The binder covers a patch on the Ig-like V-type domain of human basal cell adhesion molecule, where an arginine-bearing beta strand lies beside loops carrying valine, methionine and glutamate.

Target sequence: PEATEVSPNKGTLSVMEDSAQEIATCNSRNGNPAPKITWYRNGQRLEVPVEMNPEGYMTSRTVREASGLLSLTSTLYLRLRKDDRDASFHCAAHYSLPEGRHGRLDSPTFH

Starting minibinder, 64 residues: SNGEIVARRGNRIAFFEREGEEVIIYVRRIDEKGNEILDEFSFFDLSLEEIRRKAREILEFLSQ

Predicted complex (target, then binder):
């Protein structure tokens, strides 16, 4: 499996915003089936649903390129609090291997 | 996998699957280079009317 990449949102983020804001996008390029993405704040797993809501969620996008390459992209959205200003974030891809085995690849941290 | 199309906007179509009480709404499009792009959103215990409403909201969100 290829490395898990993360691209933080470069825009202005505000603790005054009343709804979830785009924090970062995580990319994993590894086949079939699509991996699952989890997100972490200060090393602690964030319990964010895939269902949109104003407190926080993540999206999931699978791309099948014309070449046949599959990739997964997840974007994290969070309603920010003041304590999040100095928090470190990262994502991890959880992928399936043959015979029901599993793997995990973490992105670098950011913030 | 073959849920009915429940909404459409431009080159995007939305459809859904049920897995037990989980409902997964998918939005599919093909970009100019031929890449198939599939977004998915999970929900719990939605009626068909709620699925249609959520799909339209998702299509609006993705059009940003």
């Amino acid at each position: 499996p290829e490395a898990t990449e993360v691209s933080p949102n470069k825009g202005t983020l505000s603790v005054m915003e009343d709804s979830a804001q785009e924090i970062a996008t995580c990319n994993s390029r590894n086949g079939n089936p699509a991996p699952k993405i989890t997100w972490y704040r200060n090393g602690q797993r964030l319990e964010v649903p895939v269902e949109m809501n104003p407190e926080g969620y993540m999206t999931s996008r699978t791309v099948r390129e014309a070449s046949g390459l599959l990739s997964l992209t997840s974007t994290l959205y969070l309603r920010l609090r003041k304590d999040d200003r100095d928090a470190s974030f990262h994502c991890a891809a959880h992928y399936s291997l043959p015979e029901g085995r599993h793997g995990r690849l973490d992105s670098p941290t950011f913030h | 996998s073959n849920g009915e199309i429940v909404a459409r906007r431009g080159n995007r179509i939305a459809f859904f699957e049920r897995e037990g009480e989980e409902v997964i709404i998918y939005v599919r499009r093909i970009d100019e280079k031929g890449n198939e792009i599939l977004d998915e959103f999970s929900f719990f215990d939605l009626s068909l009317e709620e699925i249609r409403r959520k799909a339209r909201e998702i299509l609006e969100f993705l059009s940003q």

All structures and binding effects described here are computed, and none is measured in a laboratory. Each round makes substitutions in the template, the best design so far, and is judged against it.

## Round 1

What do p.Glu36Ala, p.Ile37Tyr, p.Asp39Glu and p.Phe43Asn do in the binder's fourth strand?

Result: Predicted affinity is lower. Neither this variant nor the starting design is placed reliably on the target, so contacts cannot explain the drop. The start remains the template.

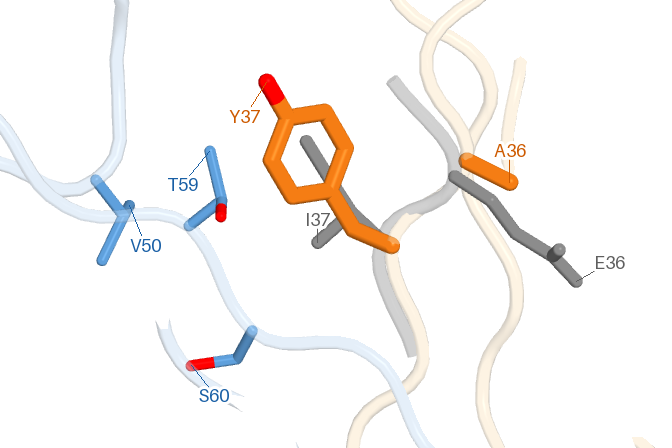
Substitutions p.Ile37Tyr and p.Glu36Ala with target Val50, Thr59 and Ser60, the old binder overlaid on the new pose (old side chains gray, new orange, target residues blue). These views use one predicted model apiece and draw its polar contacts as dashes; the text counts only contacts that most of the models share.

## Round 2

How do p.Arg56Glu and p.Ile58Val fare in the binder's helix?

Result: The modelled interaction is essentially unchanged. Reversing a charge and trimming a hydrophobic side chain leave the binder's placement uncertain, and neither is kept.

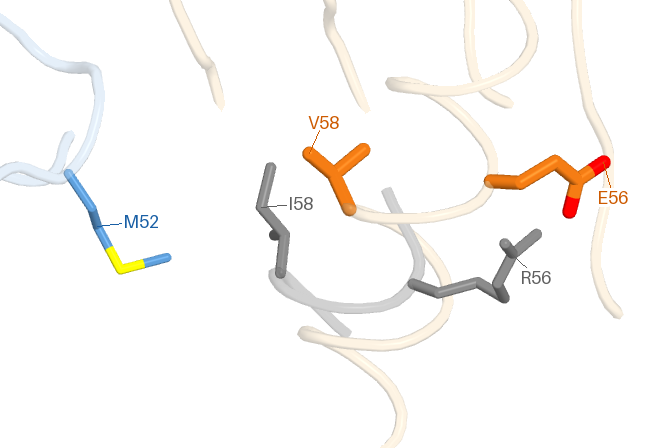
Substitutions p.Ile58Val and p.Arg56Glu with target Met52.

## Round 3

What follows from p.Lys33Leu in a loop, p.Leu38Phe and p.Phe41His in strand 4, and p.Phe61Gln in the helix?

Result: The combination is disfavored by the calculation. There is still no dependable pose from which to read a cause, and the template stays.

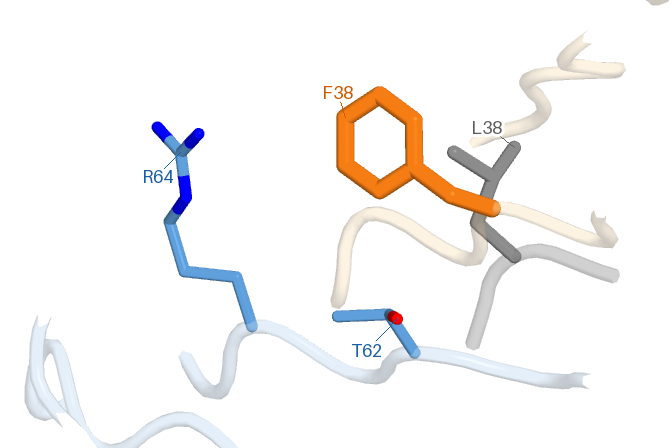
Substitution p.Leu38Phe with target Thr62 and Arg64.

## Round 4

What happens with p.Gly3Ser in a loop and p.Glu22Phe in strand 3?

Result: This pair is expected to hurt binding and is dropped. Docking remains too uncertain to say why.

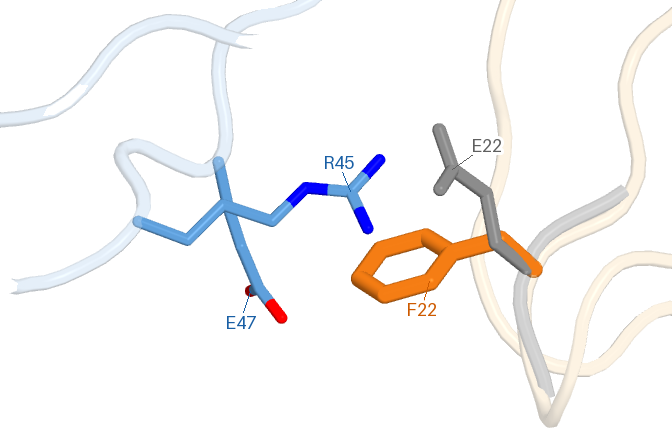
Substitution p.Glu22Phe with target Arg45 and Glu47, the old binder overlaid on the new pose.

## Round 5

What comes of p.Glu17Arg in strand 2, p.Glu22Lys and p.Arg29Ser in strand 3, and p.Leu38Glu in strand 4?

Result: The modelled interaction gets stronger, and this design becomes the template. A credible pose emerges, with binder Glu38 hydrogen-bonded to target Thr62, backbone to backbone, as in paired beta strands. The other new residues make no persistent target contact.

Leucine could form the same bond, but glutamate may better suit a target strand carrying Arg61 and Arg64. The gain belongs to the whole set.

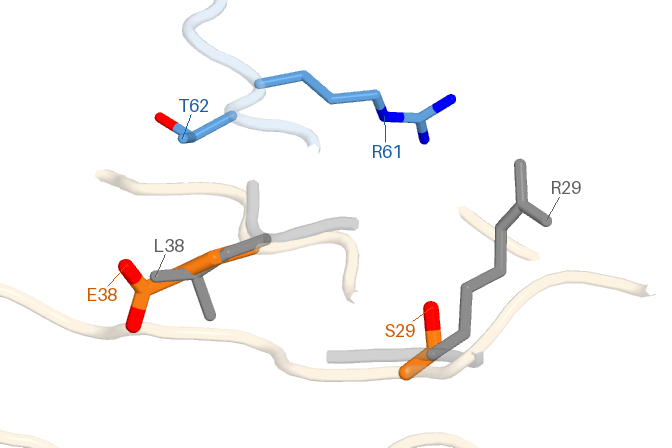
Substitutions p.Leu38Glu and p.Arg29Ser with target Arg61 and Thr62.

## Round 6

How does strand 4 respond to p.Ile37Leu, p.Phe41Ile and p.Ser42Leu?

Result: The calculation disfavors them, so the template stands. In it, binder Ile37 rests against target Arg61, while binder Phe41 grazes target Val50 and binder Ser42 brushes target Val50 and Glu51. The variant loses its defined pose. Since all the replacements are hydrophobic, shape may matter as well as oiliness.

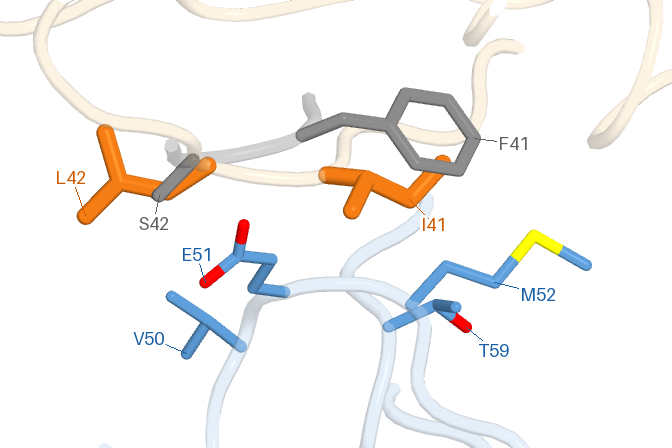
Substitutions p.Phe41Ile and p.Ser42Leu with target Val50, Glu51, Met52 and Thr59.

## Round 7

What about p.Asn35Trp, p.Glu36Met, p.Ile37Thr and p.Phe41Tyr along the same strand?

Result: Predicted affinity falls, and the set is discarded. The template's Asn35 lies against target Val63 and Glu65, and its Glu36 both touches target Arg64 and shares a backbone hydrogen bond with it. The variant cannot be placed reliably. Added bulk or lost negative charge might disturb the pairing, but the effects are not separated.

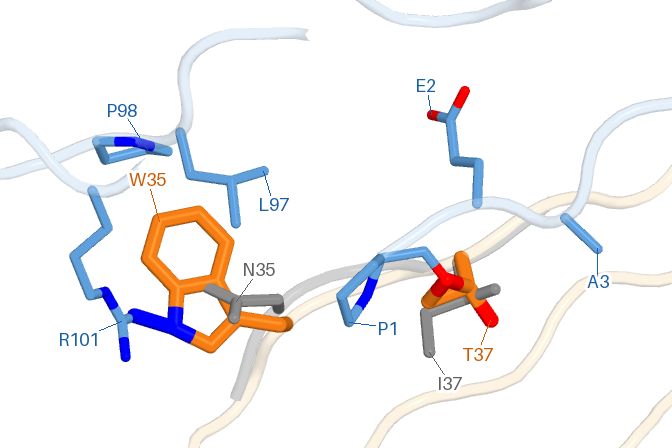
Substitutions p.Asn35Trp and p.Ile37Thr with target Pro1, Glu2, Ala3, Leu97, Pro98 and Arg101, the old binder overlaid on the new pose.

## Round 8

What is the effect of p.Gly10Asp in a loop, p.Glu36Pro and p.Ile37Ser in strand 4, and p.Phe61Glu in the helix?

Result: The modelled interaction gets weaker, the pose becomes uncertain, and the template is retained. Proline lacks a backbone amide hydrogen and fits beta strands poorly, which may upset pairing with target Arg64. The set also removes the hydrophobic binder side chains Ile37 and Phe61, which meet target Arg61 and Met52, respectively.

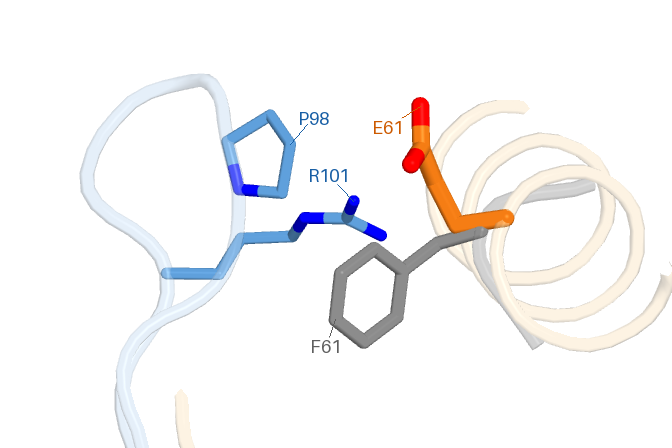
Substitution p.Phe61Glu with target Pro98 and Arg101, the old binder overlaid on the new pose.

## Round 9

How do p.Ile24His in strand 3, p.Phe44Lys in strand 4 and p.Asp45Asn in the following loop act together?

Result: Predicted affinity is much higher, and all three enter the template. Binder Lys44 settles against target Glu51, whereas Phe44 has no lasting partner. Elsewhere, binder Lys22 gains packing and a salt bridge with Glu51, and binder Phe41 reaches target Met52.

Binder positions 24 and 45 hold no stable target contact before or after. Adding a lysine and removing an aspartate plausibly makes this region more welcoming to the acidic Glu51.

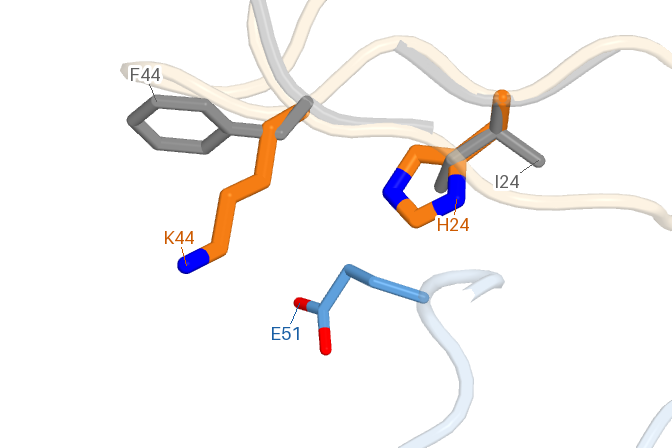
Substitutions p.Phe44Lys and p.Ile24His with target Glu51, the old binder overlaid on the new pose.

## Round 10

What do p.Lys22Phe in strand 3 and p.Ser42Val in strand 4 bring?

Result: They are expected to help binding and are carried forward. Binder Phe22 still lies against target Glu51, though the salt bridge is gone. Binder Val42 keeps serine's contacts with target Val50 and Glu51 and its backbone bond to Met52. Binder Ile58 now meets target Met16, while binder Glu36 loses its packing against target Arg64.

Valine favors beta strands and may fit here better than the larger leucine of round 6. Phe22 also appears in the disfavored pair of round 4, so its own contribution is unclear.

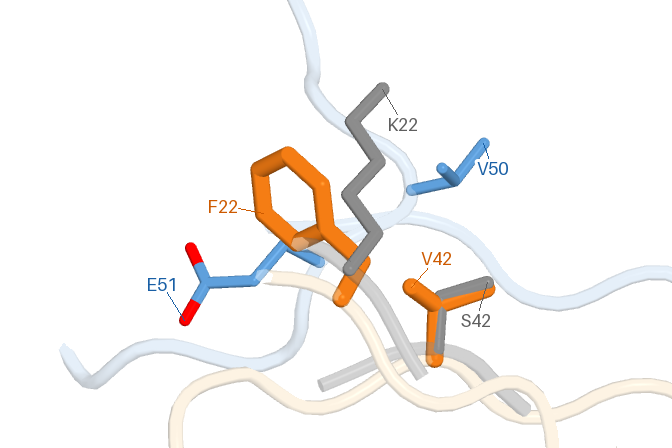
Substitutions p.Ser42Val and p.Lys22Phe with target Val50 and Glu51.

## Round 11

What if strand 4 receives p.Glu38Leu and p.Val42Ser?

Result: The modelled interaction gets much weaker, and the template is kept. Binder Leu38 preserves the backbone bond to target Thr62, but binder Ser42 retains only target Val50, losing Glu51 and the bond to Met52.

The binder shifts, its Phe22, Asn35 and Asp39 losing their packing against target Glu51, Glu65 and Arg61, respectively. New contacts, including a salt bridge from binder Glu19 to target Lys36, apparently do not compensate.

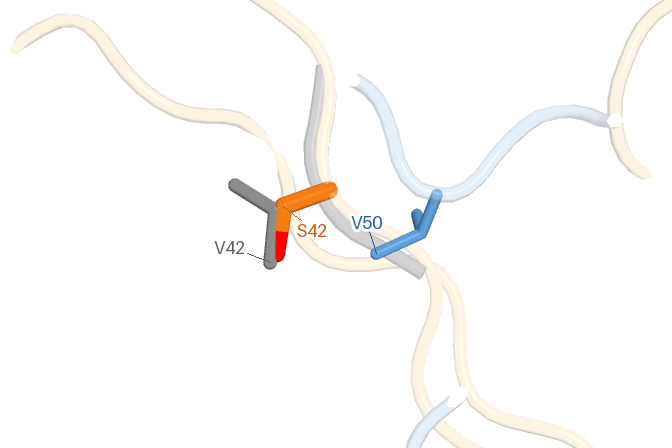
Substitution p.Val42Ser with target Val50, the old binder overlaid on the new pose.

## Round 12

Where do p.Glu40Arg and p.Lys44Asn, both in strand 4, lead?

Result: The pair is strongly disfavored by the calculation and is set aside. Binder Arg40 keeps the backbone bond to target Ser60 and adds packing there, but binder Asn44 loses lysine's contact with target Glu51.

The pose moves, and binder Phe22, Asn35 and Asp39 lose the same packing as in round 11, although binder Phe43 and Lys54 pick up Glu51. Losing Lys44, or bringing positive charge toward the target's arginines, could be responsible.

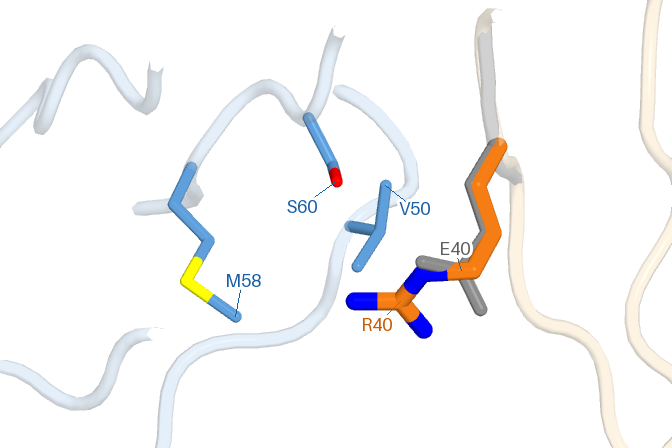
Substitution p.Glu40Arg with target Val50, Met58 and Ser60, the old binder overlaid on the new pose.

## Round 13

How do p.Glu38Leu, p.Val42Ser and p.Lys44Phe in strand 4 combine with p.Glu57Lys in the helix?

Result: Predicted affinity is far lower, and nothing is adopted. No trustworthy pose remains. The template's Glu57 has no regular target partner, so the likelier cause is reverting the strand positions that engage target Thr62 and the Val50 to Met52 loop.

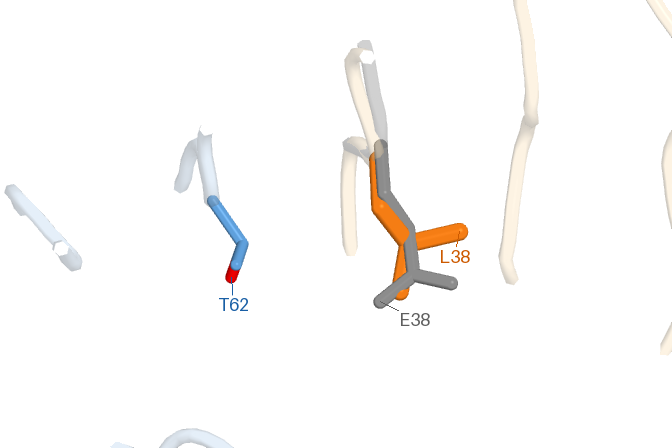
Substitution p.Glu38Leu with target Thr62, the old binder overlaid on the new pose.

## Round 14

What happens with p.Glu38Asn and p.Glu40Ser in strand 4, plus p.Phe61Met in the helix?

Result: These substitutions are expected to hurt binding greatly, so the template stays. The backbone bonds to target Thr62 and Ser60 survive, but binder Met61 lacks phenylalanine's contacts with target Val15 and Met16. Binder Phe41 and Ile58 also leave target Thr59 and Met16, respectively, while binder Glu36 gains a salt bridge to target Arg64. Backbone pairing seems unable to make up for lost packing, lost negative charge, or both.

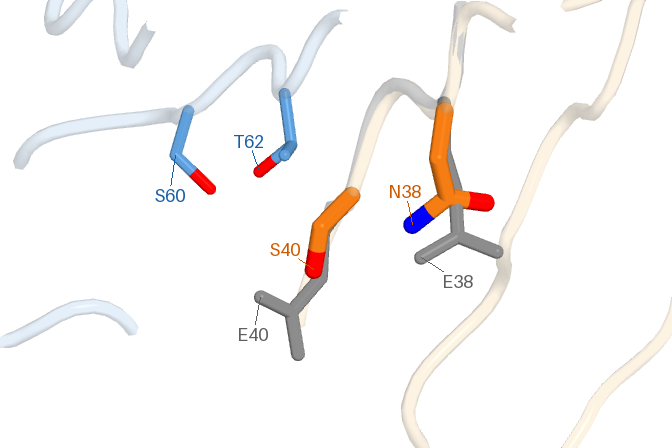
Substitutions p.Glu38Asn and p.Glu40Ser with target Ser60 and Thr62.

## What the target wants

The best design comes from round 10. Its predicted affinity is far higher than the start's, and its interface is modelled with moderate confidence.

Final sequence: SNGEIVARRGNRIAFFRREGEFVHIYVRSIDEKGNEIEDEFVFKNLSLEEIRRKAREILEFLSQ

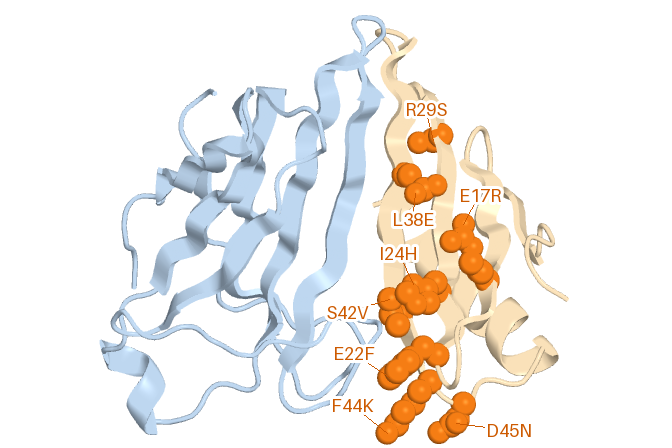
The whole final complex, target pale blue and binder pale orange, with side chains that differ from the start as orange spheres.

The predictions favor an acidic binder strand whose Glu36, Glu38 and Glu40 pair through the backbone with target Arg64, Thr62 and Ser60. Between them, the binder's branched Ile37 and salt-bridging Asp39 engage target Arg61, while its compact Asn35 meets target Val63 and Glu65.

At the target's Val50 to Met52 loop, they favor a small hydrophobic Val42 in the binder, with its positive Lys44 and aromatic Phe22 against target Glu51. Hydrophobic binder residues complete the interface: Phe41 and Phe43 on target Met52, Phe41 and Ile58 on target Met16, and Phe61 on target Val15 and Met16.

The calculation disfavors sets that remove the strand's glutamates, put proline in it, return position 42 to serine, or replace Ile37, Phe41, Lys44 or Phe61. Because every round changes several residues, these preferences apply to combinations, and each side chain's share remains an inference.